User: Which surface of the circadian clock protein KaiB from Nocardioides sp. does this nanobody cover?

Target: MSTHLFRLFVAGASPRSFRAQQSLEALVAAALPDEREVIEVIDVLERPDLAEEAGVVATPLVVRERPLPTRRVVGDLSDPFRLADALGLDRPLRSISKERPT

Starting binder: QVQLQESGGGLVQPGGSLRLSCAASGFTSSITTMGWFRQAPGKEREFVAASRRASGRTNYADSVKGRFTISTDNAKNTVYLQMNSLNSGDTAVYYCAAQVQIIRPWDRPEDYAYWGQGTQVTVSS

The predicted pose of the binder on its target:
Amino acid sequence: MSTHLFRLFVAGASPRSFRAQQSLEALVAAALPDEREVIEVIDVLERPDLAEEAGVVATPLVVRERPLPTRRVVGDLSDPFRLADALGLDRPLRSISKERPT
Amino acid sequence: QVQLQESGGGLVQPGGSLRLSCAASGFTSSITTMGWFRQAPGKEREFVAASRRASGRTNYADSVKGRFTISTDNAKNTVYLQMNSLNSGDTAVYYCAAQVQIIRPWDRPEDYAYWGQGTQVTVSS
Repeated sequence: MSTHLFRLFVAGASPRSFRAQQSLEALVAAALPDEREVIEVIDVLERPDLAEEAGVVATPLVVRERPLPTRRVVGDLSDPFRLADALGLDRPLRSISKERPT
Repeated sequence: QVQLQESGGGLVQPGGSLRLSCAASGFTSSITTMGWFRQAPGKEREFVAASRRASGRTNYADSVKGRFTISTDNAKNTVYLQMNSLNSGDTAVYYCAAQVQIIRPWDRPEDYAYWGQGTQVTVSS
């Protein structure tokens, strides 16, 4: 099935880059637990062509490429509620009452 | 755009230890995951272990849990595999592999974009 696709633009292999990756990985795993997780990481220092094509002016930048419409979030990605809302991953605090066996 | 070079293979007696290394070069800042697969003669390539660079999370094949430890040196773009309590079933060519995406599950060879040339590990009686 078609799945969510994310691109994460970072600058170098820095602590900031790693925090952004951790934050996005954790959010996607929580919001989309049954999906094959796909997050492409792009270093703008290694691929300035891809950064230019995507209009990257600051990092970290997350782009949800799928599903459409695209969503973009730049800056501090550490707040999972802000990140989820911005990416359209509205994972409300749902009850853990999904108890149906059978 | 990423080259992987393994080292540290060799001949070891049962119960012995080896440490494999894999150094990445090229476009390494996008590497999300480094890991190890192995292939014995006549068998399919199988997952051994992998580590996420950002989180430090690890995953191991059941056959190596408790005996093998994966670790990383992000400053050197290098992943290590400490192999202890080796037995004849561990004899194989060991391949370093890397992902540039964060993908679940971790253990599918087709989800790794880059591969090293392999290093032979032989456990002989």

Model: It covers an exposed target strand from Val38 to Asp43, the flanking loops, and a helix face bearing Phe18, Gln21 and Glu25. The binder's CDR3 pairs with the strand, CDR2 faces the helix, and CDR1 reaches target Glu46 and Arg47. Numbering runs sequentially along each chain and follows no antibody scheme. The structures are computed rather than measured, so every effect on binding is a prediction.

User: What does the binder swap A54F do?

Model: Ala54 in CDR2 rests against target Phe18 and Gln21. With phenylalanine there, the modelled interaction gets weaker. The ring keeps both neighbors and adds target Gln22, but CDR1 contacts rearrange, and binder Thr28 and Ser29 lose their backbone hydrogen bonds to target Glu46. The bulk may disturb the fit elsewhere. The starting design remains the incumbent, the best so far, on which each variant is built.

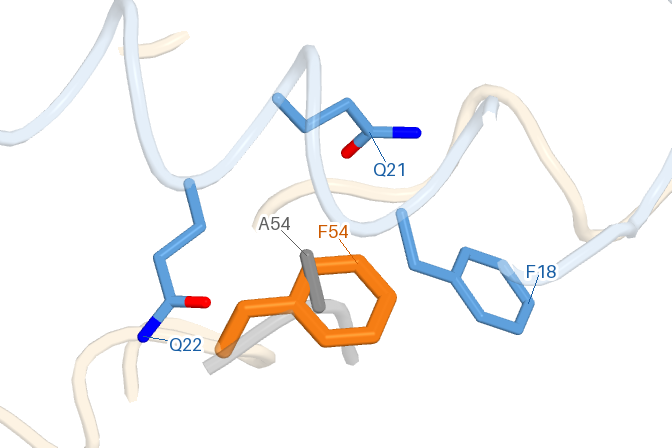
A54F beside target Phe18, Gln21 and Gln22, with the old side chain gray, the new one orange and target residues blue. The close-ups each come from a single predicted structure, whose polar contacts are dashed; a bond that most other predictions lack is treated as absent in the text.

User: What about S30Y+I102P?

Model: Ser30 in CDR1 hydrogen-bonds to the backbone of target Val41 and Asp43. Ile102 in CDR3 touches target Glu25, Glu37 and Ile39, pairing backbones with Ile39. The combination is predicted to be severely damaging, and no reliable pose emerges. Proline lacks the amide hydrogen used in strand pairing and tyrosine may be too large, but their effects cannot be separated.

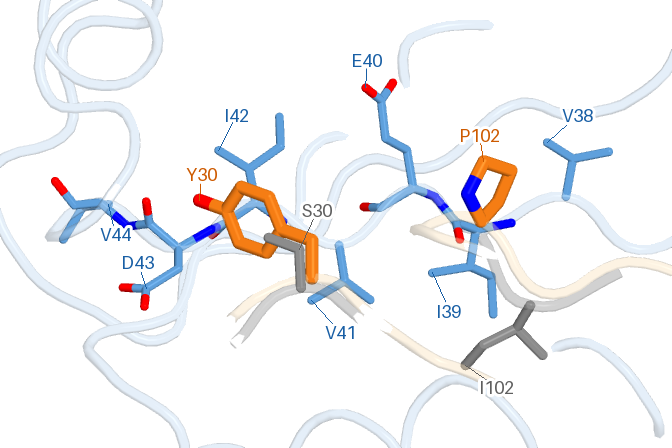
S30Y+I102P laid onto the incumbent's pose, along target Val38 to Val44.

User: How does R108E fare?

Model: Arg108 in CDR3 lies near another positive residue, target Arg36. The variant is about as likely to bind as the incumbent, by the model, and is not kept. Glutamate finds no lasting partner, which suggests that the original repulsion costs little.

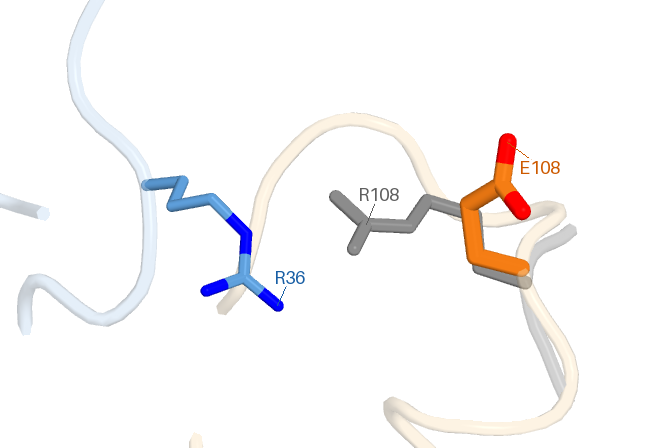
R108E near target Arg36.

User: And R52N?

Model: Arg52 in CDR2 forms a salt bridge with target Glu25. The swap is strongly disfavored by the calculation, which cannot place the binder with confidence. Asparagine is short and neutral, so it probably gives up an important anchor on the helix.

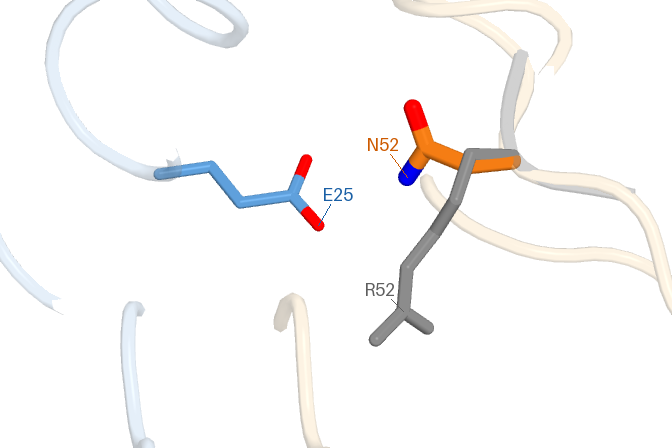
R52N laid onto the incumbent's pose, with target Glu25.

User: What happens with T32G?

Model: Thr32 in CDR1 sits against target Val41. The glycine variant is far less likely to bind, by the model, and its placement is uncertain. Removing the side chain probably leaves a gap over the strand and may loosen the loop.

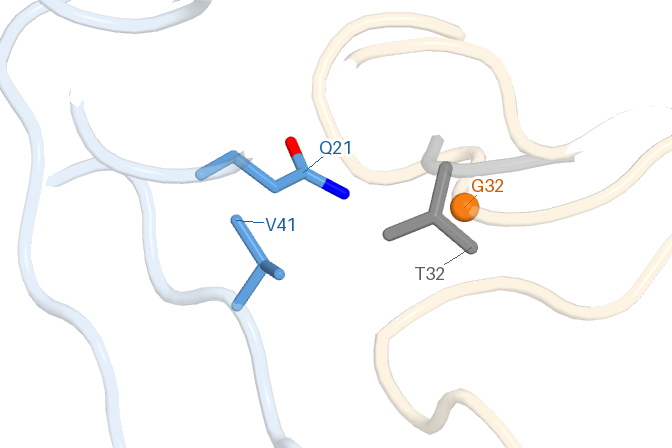
T32G with target Gln21 and Val41.

User: What about A54S+I102L?

Model: Binder Ala54 touches target Phe18 and Gln21, while binder Ile102 meets target Glu25, Glu37 and Ile39. The modelled interaction gets stronger, and this variant becomes the incumbent.

Ser54 keeps alanine's contacts and adds a backbone hydrogen bond to target Gln22. Leu102 retains target Glu25 and the pairing with Ile39, trading Glu37 for Gln21 and Val41. Its shape may better fill the space between helix and strand, though neither swap can be credited alone. The gain comes despite losses elsewhere, including the salt bridge from binder Arg57 to target Glu25.

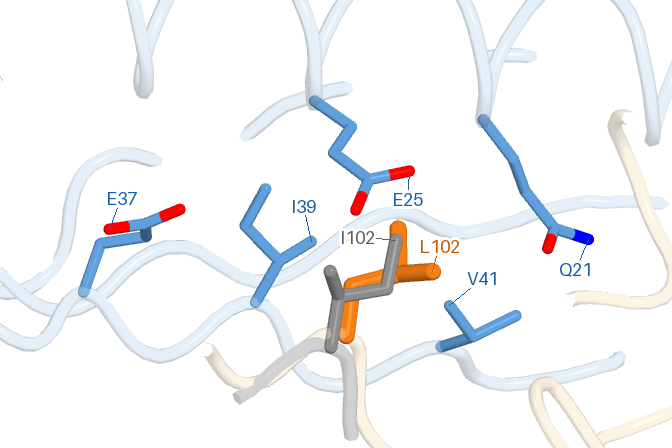
I102L among target Gln21, Glu25, Glu37, Ile39 and Val41.

User: How does L102M+W106H compare?

Model: Binder Leu102 spans the target's helix and strand, while Trp106, also in CDR3, only grazes target Glu25. The pair is disfavored by the calculation. Met102 loses target Val41, His106 makes no stable contact, and binder Ser30 loses its bond to target Asp43. Flexible methionine may fill the space less well, or tryptophan may help shape the loop.

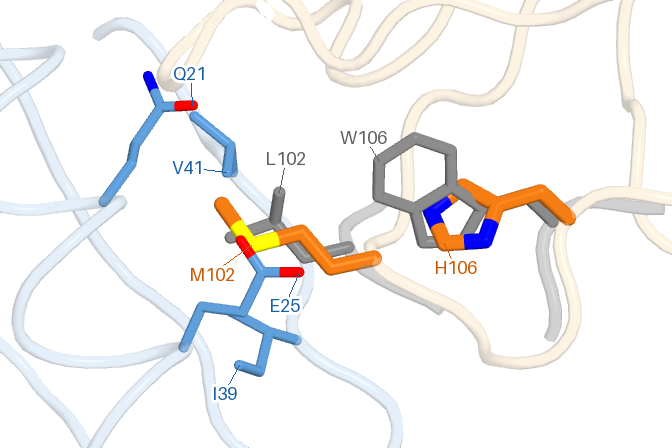
L102M+W106H with target Gln21, Glu25, Ile39 and Val41.

User: What does S30T do?

Model: Binder Ser30 bonds to the target backbone at Val41 and Asp43. Threonine is predicted to be damaging. Although it keeps a hydroxyl, it loses both bonds and merely brushes target Glu46, while binder Phe27 parts from target Arg47. The extra methyl probably keeps the hydroxyl from lining up with the strand.

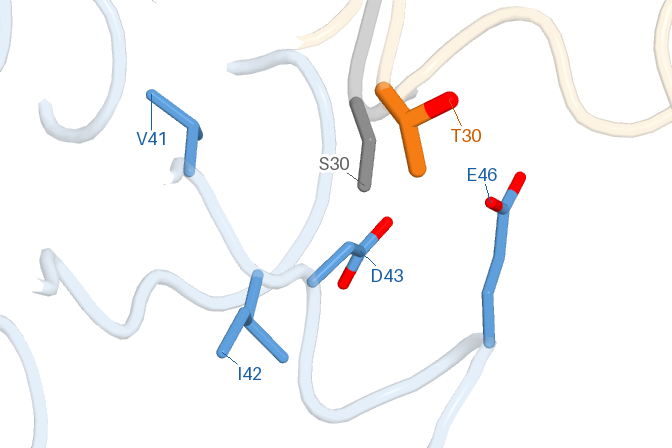
S30T beside target Val41, Ile42, Asp43 and Glu46.

User: And S54K+L102V?

Model: Binder Ser54 contacts target Phe18, Gln21 and Gln22, and binder Leu102 contacts target Gln21, Glu25, Ile39 and Val41. The pair is predicted to be tolerated, with no real gain, so the incumbent stays.

Of those target residues, Lys54 keeps only Phe18, and Val102 keeps Glu25 and Ile39. The pose shifts, with CDR1 losing contacts as binder Arg52 and Ser55 gain them on the helix. These changes may offset each other.

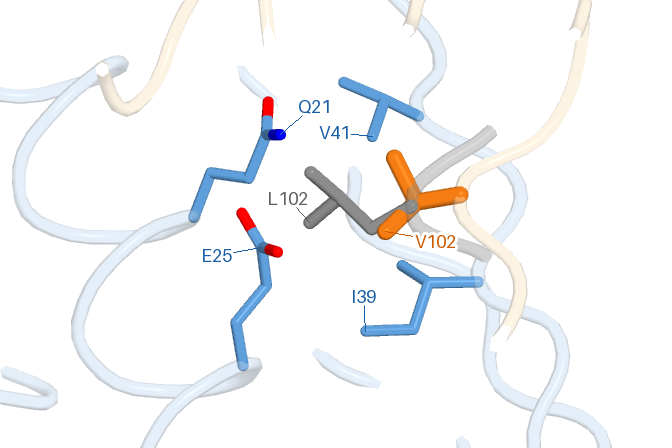
L102V with target Gln21, Glu25, Ile39 and Val41.

User: What about S54P+L102D?

Model: These replace the same binder residues, serine on the target's helix and leucine between helix and strand. By the model, this variant is much less likely to bind. There is no dependable pose to inspect. Aspartate would bring negative charge near target Glu25 and the nonpolar Ile39 and Val41, a plausible penalty, but proline may also contribute.

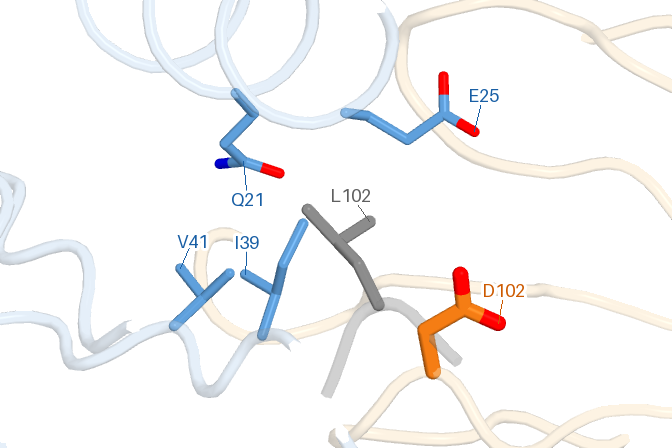
L102D with target Gln21, Glu25, Ile39 and Val41.

User: How does S30G+L102F fare?

Model: Binder Ser30 bonds to the target strand's backbone, and binder Leu102 lies against that strand and the helix. Here the modelled interaction gets weaker. Phe102 keeps leucine's partners, and binder Arg57 and Arg104 gain polar contacts, but Gly30 only skims target Val41 and Glu46. The missing hydroxyl is a likely cause, although a cost from the larger ring cannot be excluded.

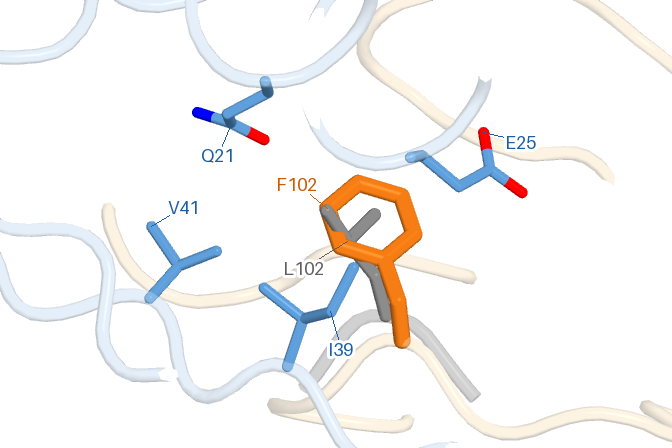
L102F among target Gln21, Glu25, Ile39 and Val41.

User: What happens with V100T?

Model: Val100 in CDR3 makes a backbone-to-backbone hydrogen bond with target Val41. Threonine is favored by the calculation and is carried forward. The bond persists and nothing new appears, so the contacts do not explain the gain. Threonine keeps valine's branched, strand-friendly shape while adding polarity.

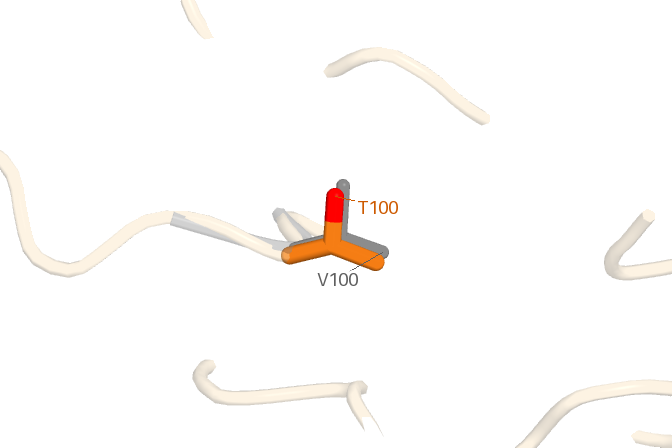
V100T, with no target residue close enough to be drawn.

User: And Q101V?

Model: Gln101 in CDR3 lies across target Val38 and Glu40. This swap is predicted to be advantageous and joins the incumbent. Valine touches the same residues. Because it branches at the beta carbon, it may steady the extended backbone that pairs with the target, and it offers target Val38 a nonpolar neighbor.

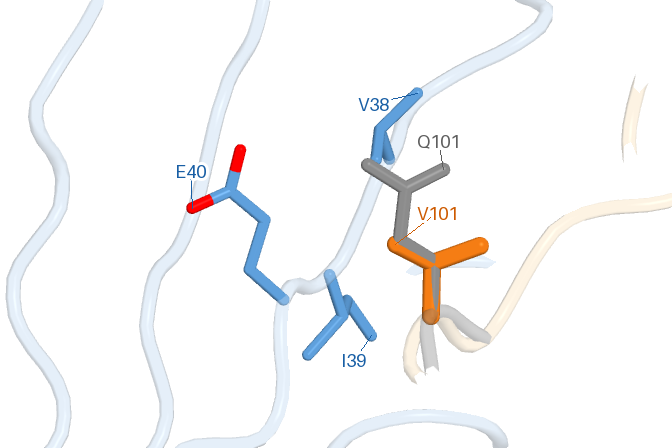
Q101V beside target Val38, Ile39 and Glu40.

User: What does S54P do alone?

Model: Binder Ser54 touches target Phe18 and Gln21, and its backbone bonds to target Gln22. The modelled interaction gets much weaker. Proline touches Phe18 and Gln22 but loses that bond, while binder Ser55 leaves target Gln22 and binder Leu102 leaves target Val41. New polar contacts elsewhere do not compensate. The rigid ring probably distorts CDR2.

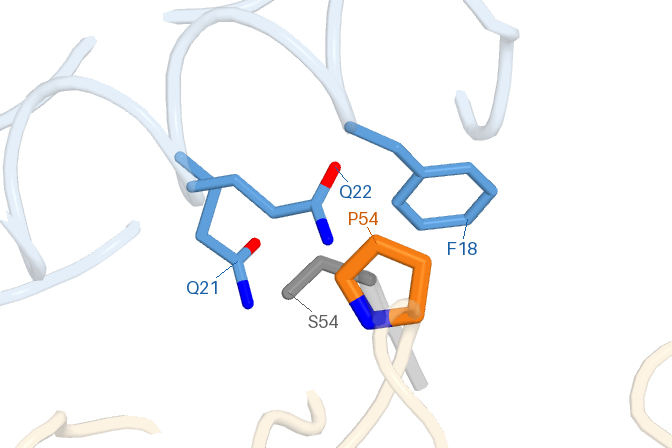
S54P with target Phe18, Gln21 and Gln22.

User: What about T28R?

Model: Thr28 in CDR1 bonds through its backbone to target Glu46. With arginine, the design is less likely to bind, by the model. The bond survives, and no salt bridge forms despite the nearby acid. The contacts leave the decline unexplained.

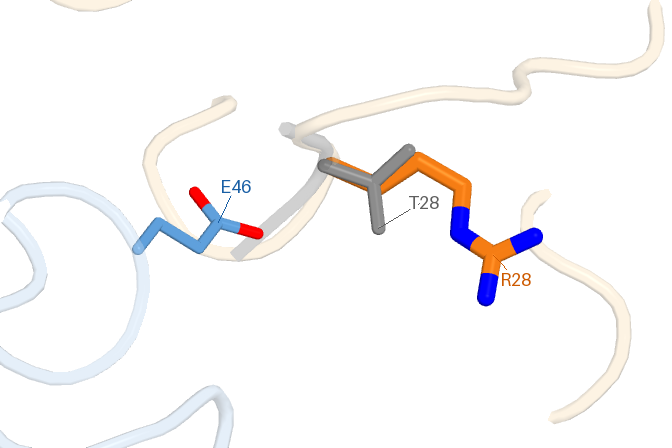
T28R near target Glu46.

User: How does R108D compare?

Model: Binder Arg108 still sits close to target Arg36. Aspartate is disfavored by the calculation. Like glutamate earlier, it removes the like-charge pairing without gaining a steady contact. Why it fares worse is unclear, since both the side chain and the incumbent differ.

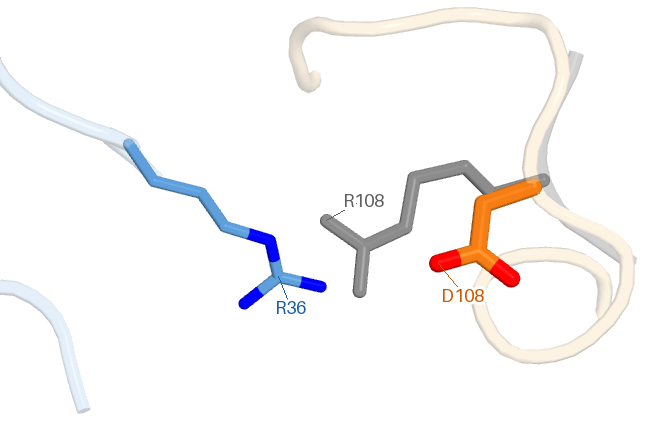
R108D near target Arg36.

User: And T100V+I103Q?

Model: Binder Thr100 pairs with target Val41, and Ile103 in CDR3 leans on target Arg36 and Val38. Together the swaps are predicted to be highly damaging. Val100 loses the backbone bond, and Gln103 only brushes target Arg36 and Glu37. Valine makes that bond in earlier designs, so losing isoleucine's packing may loosen the whole segment, though no variant isolates it.

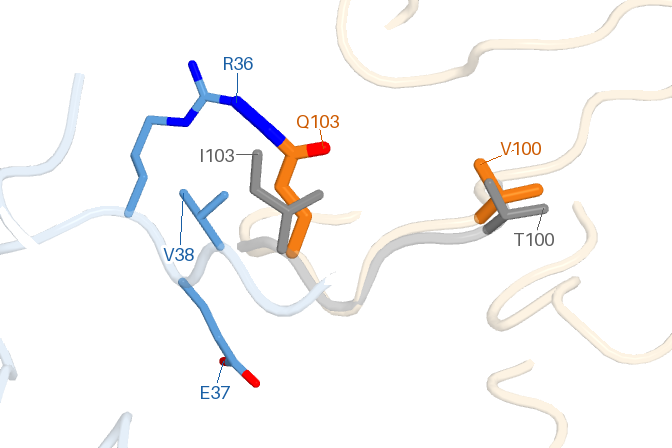
T100V+I103Q with target Arg36, Glu37 and Val38.

User: What does T100N do?

Model: Binder Thr100 holds the backbone bond to target Val41. With asparagine, the modelled interaction gets weaker. That bond disappears, as does the one from binder Ser30 to target Asp43. Polarity alone seems insufficient, and beta branching may help keep this backbone aligned.

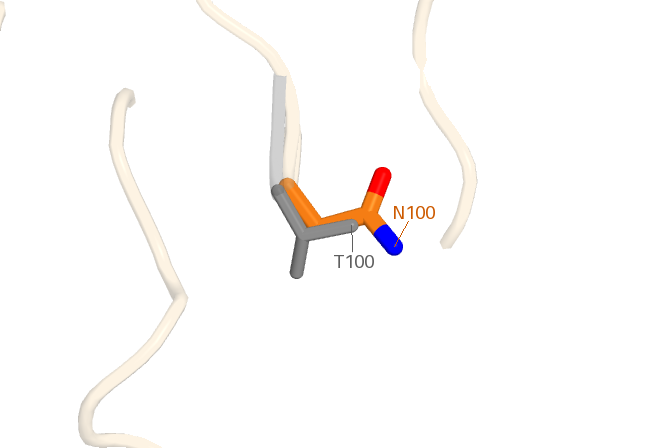
T100N, with no target residue near enough to be shown.

User: Which design is best overall?

Model: The incumbent carrying A54S+V100T+Q101V+I102L is far more likely to bind than the start, by the model, and its interface is predicted with confidence.

Final binder: QVQLQESGGGLVQPGGSLRLSCAASGFTSSITTMGWFRQAPGKEREFVAASRRSSGRTNYADSVKGRFTISTDNAKNTVYLQMNSLNSGDTAVYYCAAQTVLIRPWDRPEDYAYWGQGTQVTVSS

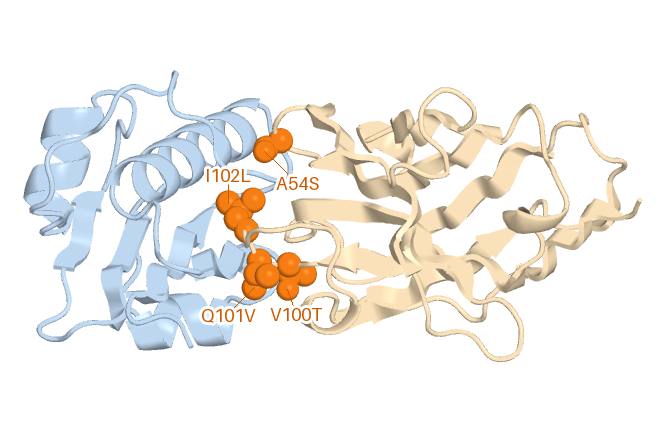
The final complex, with the target pale blue, the binder pale orange and side chains that differ from the start as orange spheres.

User: What does this target want from a binder?

Model: The predictions favor a CDR3 that pairs backbones with target Ile39 and Val41. In the binder, they prefer threonine at 100, valine at 101, isoleucine at 103, and a nonpolar residue such as leucine at 102, between the target's helix and strand.

Around that core, they favor keeping binder Ser30 as a small hydroxyl against the strand, Thr32 over target Val41, and Arg52 opposite target Glu25. Serine suits binder position 54, though its benefit is seen only alongside Leu102. The best design also retains salt bridges from binder Arg104 and Asp111 to target Glu37 and Arg36, respectively, but no swap tests them.

In the binder, the predictions argue against proline or phenylalanine at 54, glycine at 32, asparagine at 52 or 100, and replacing Ser30. Adding a complementary charge at 28 or 108 brings no predicted benefit, so backbone pairing and close fit appear to be better guides than nearby charge alone.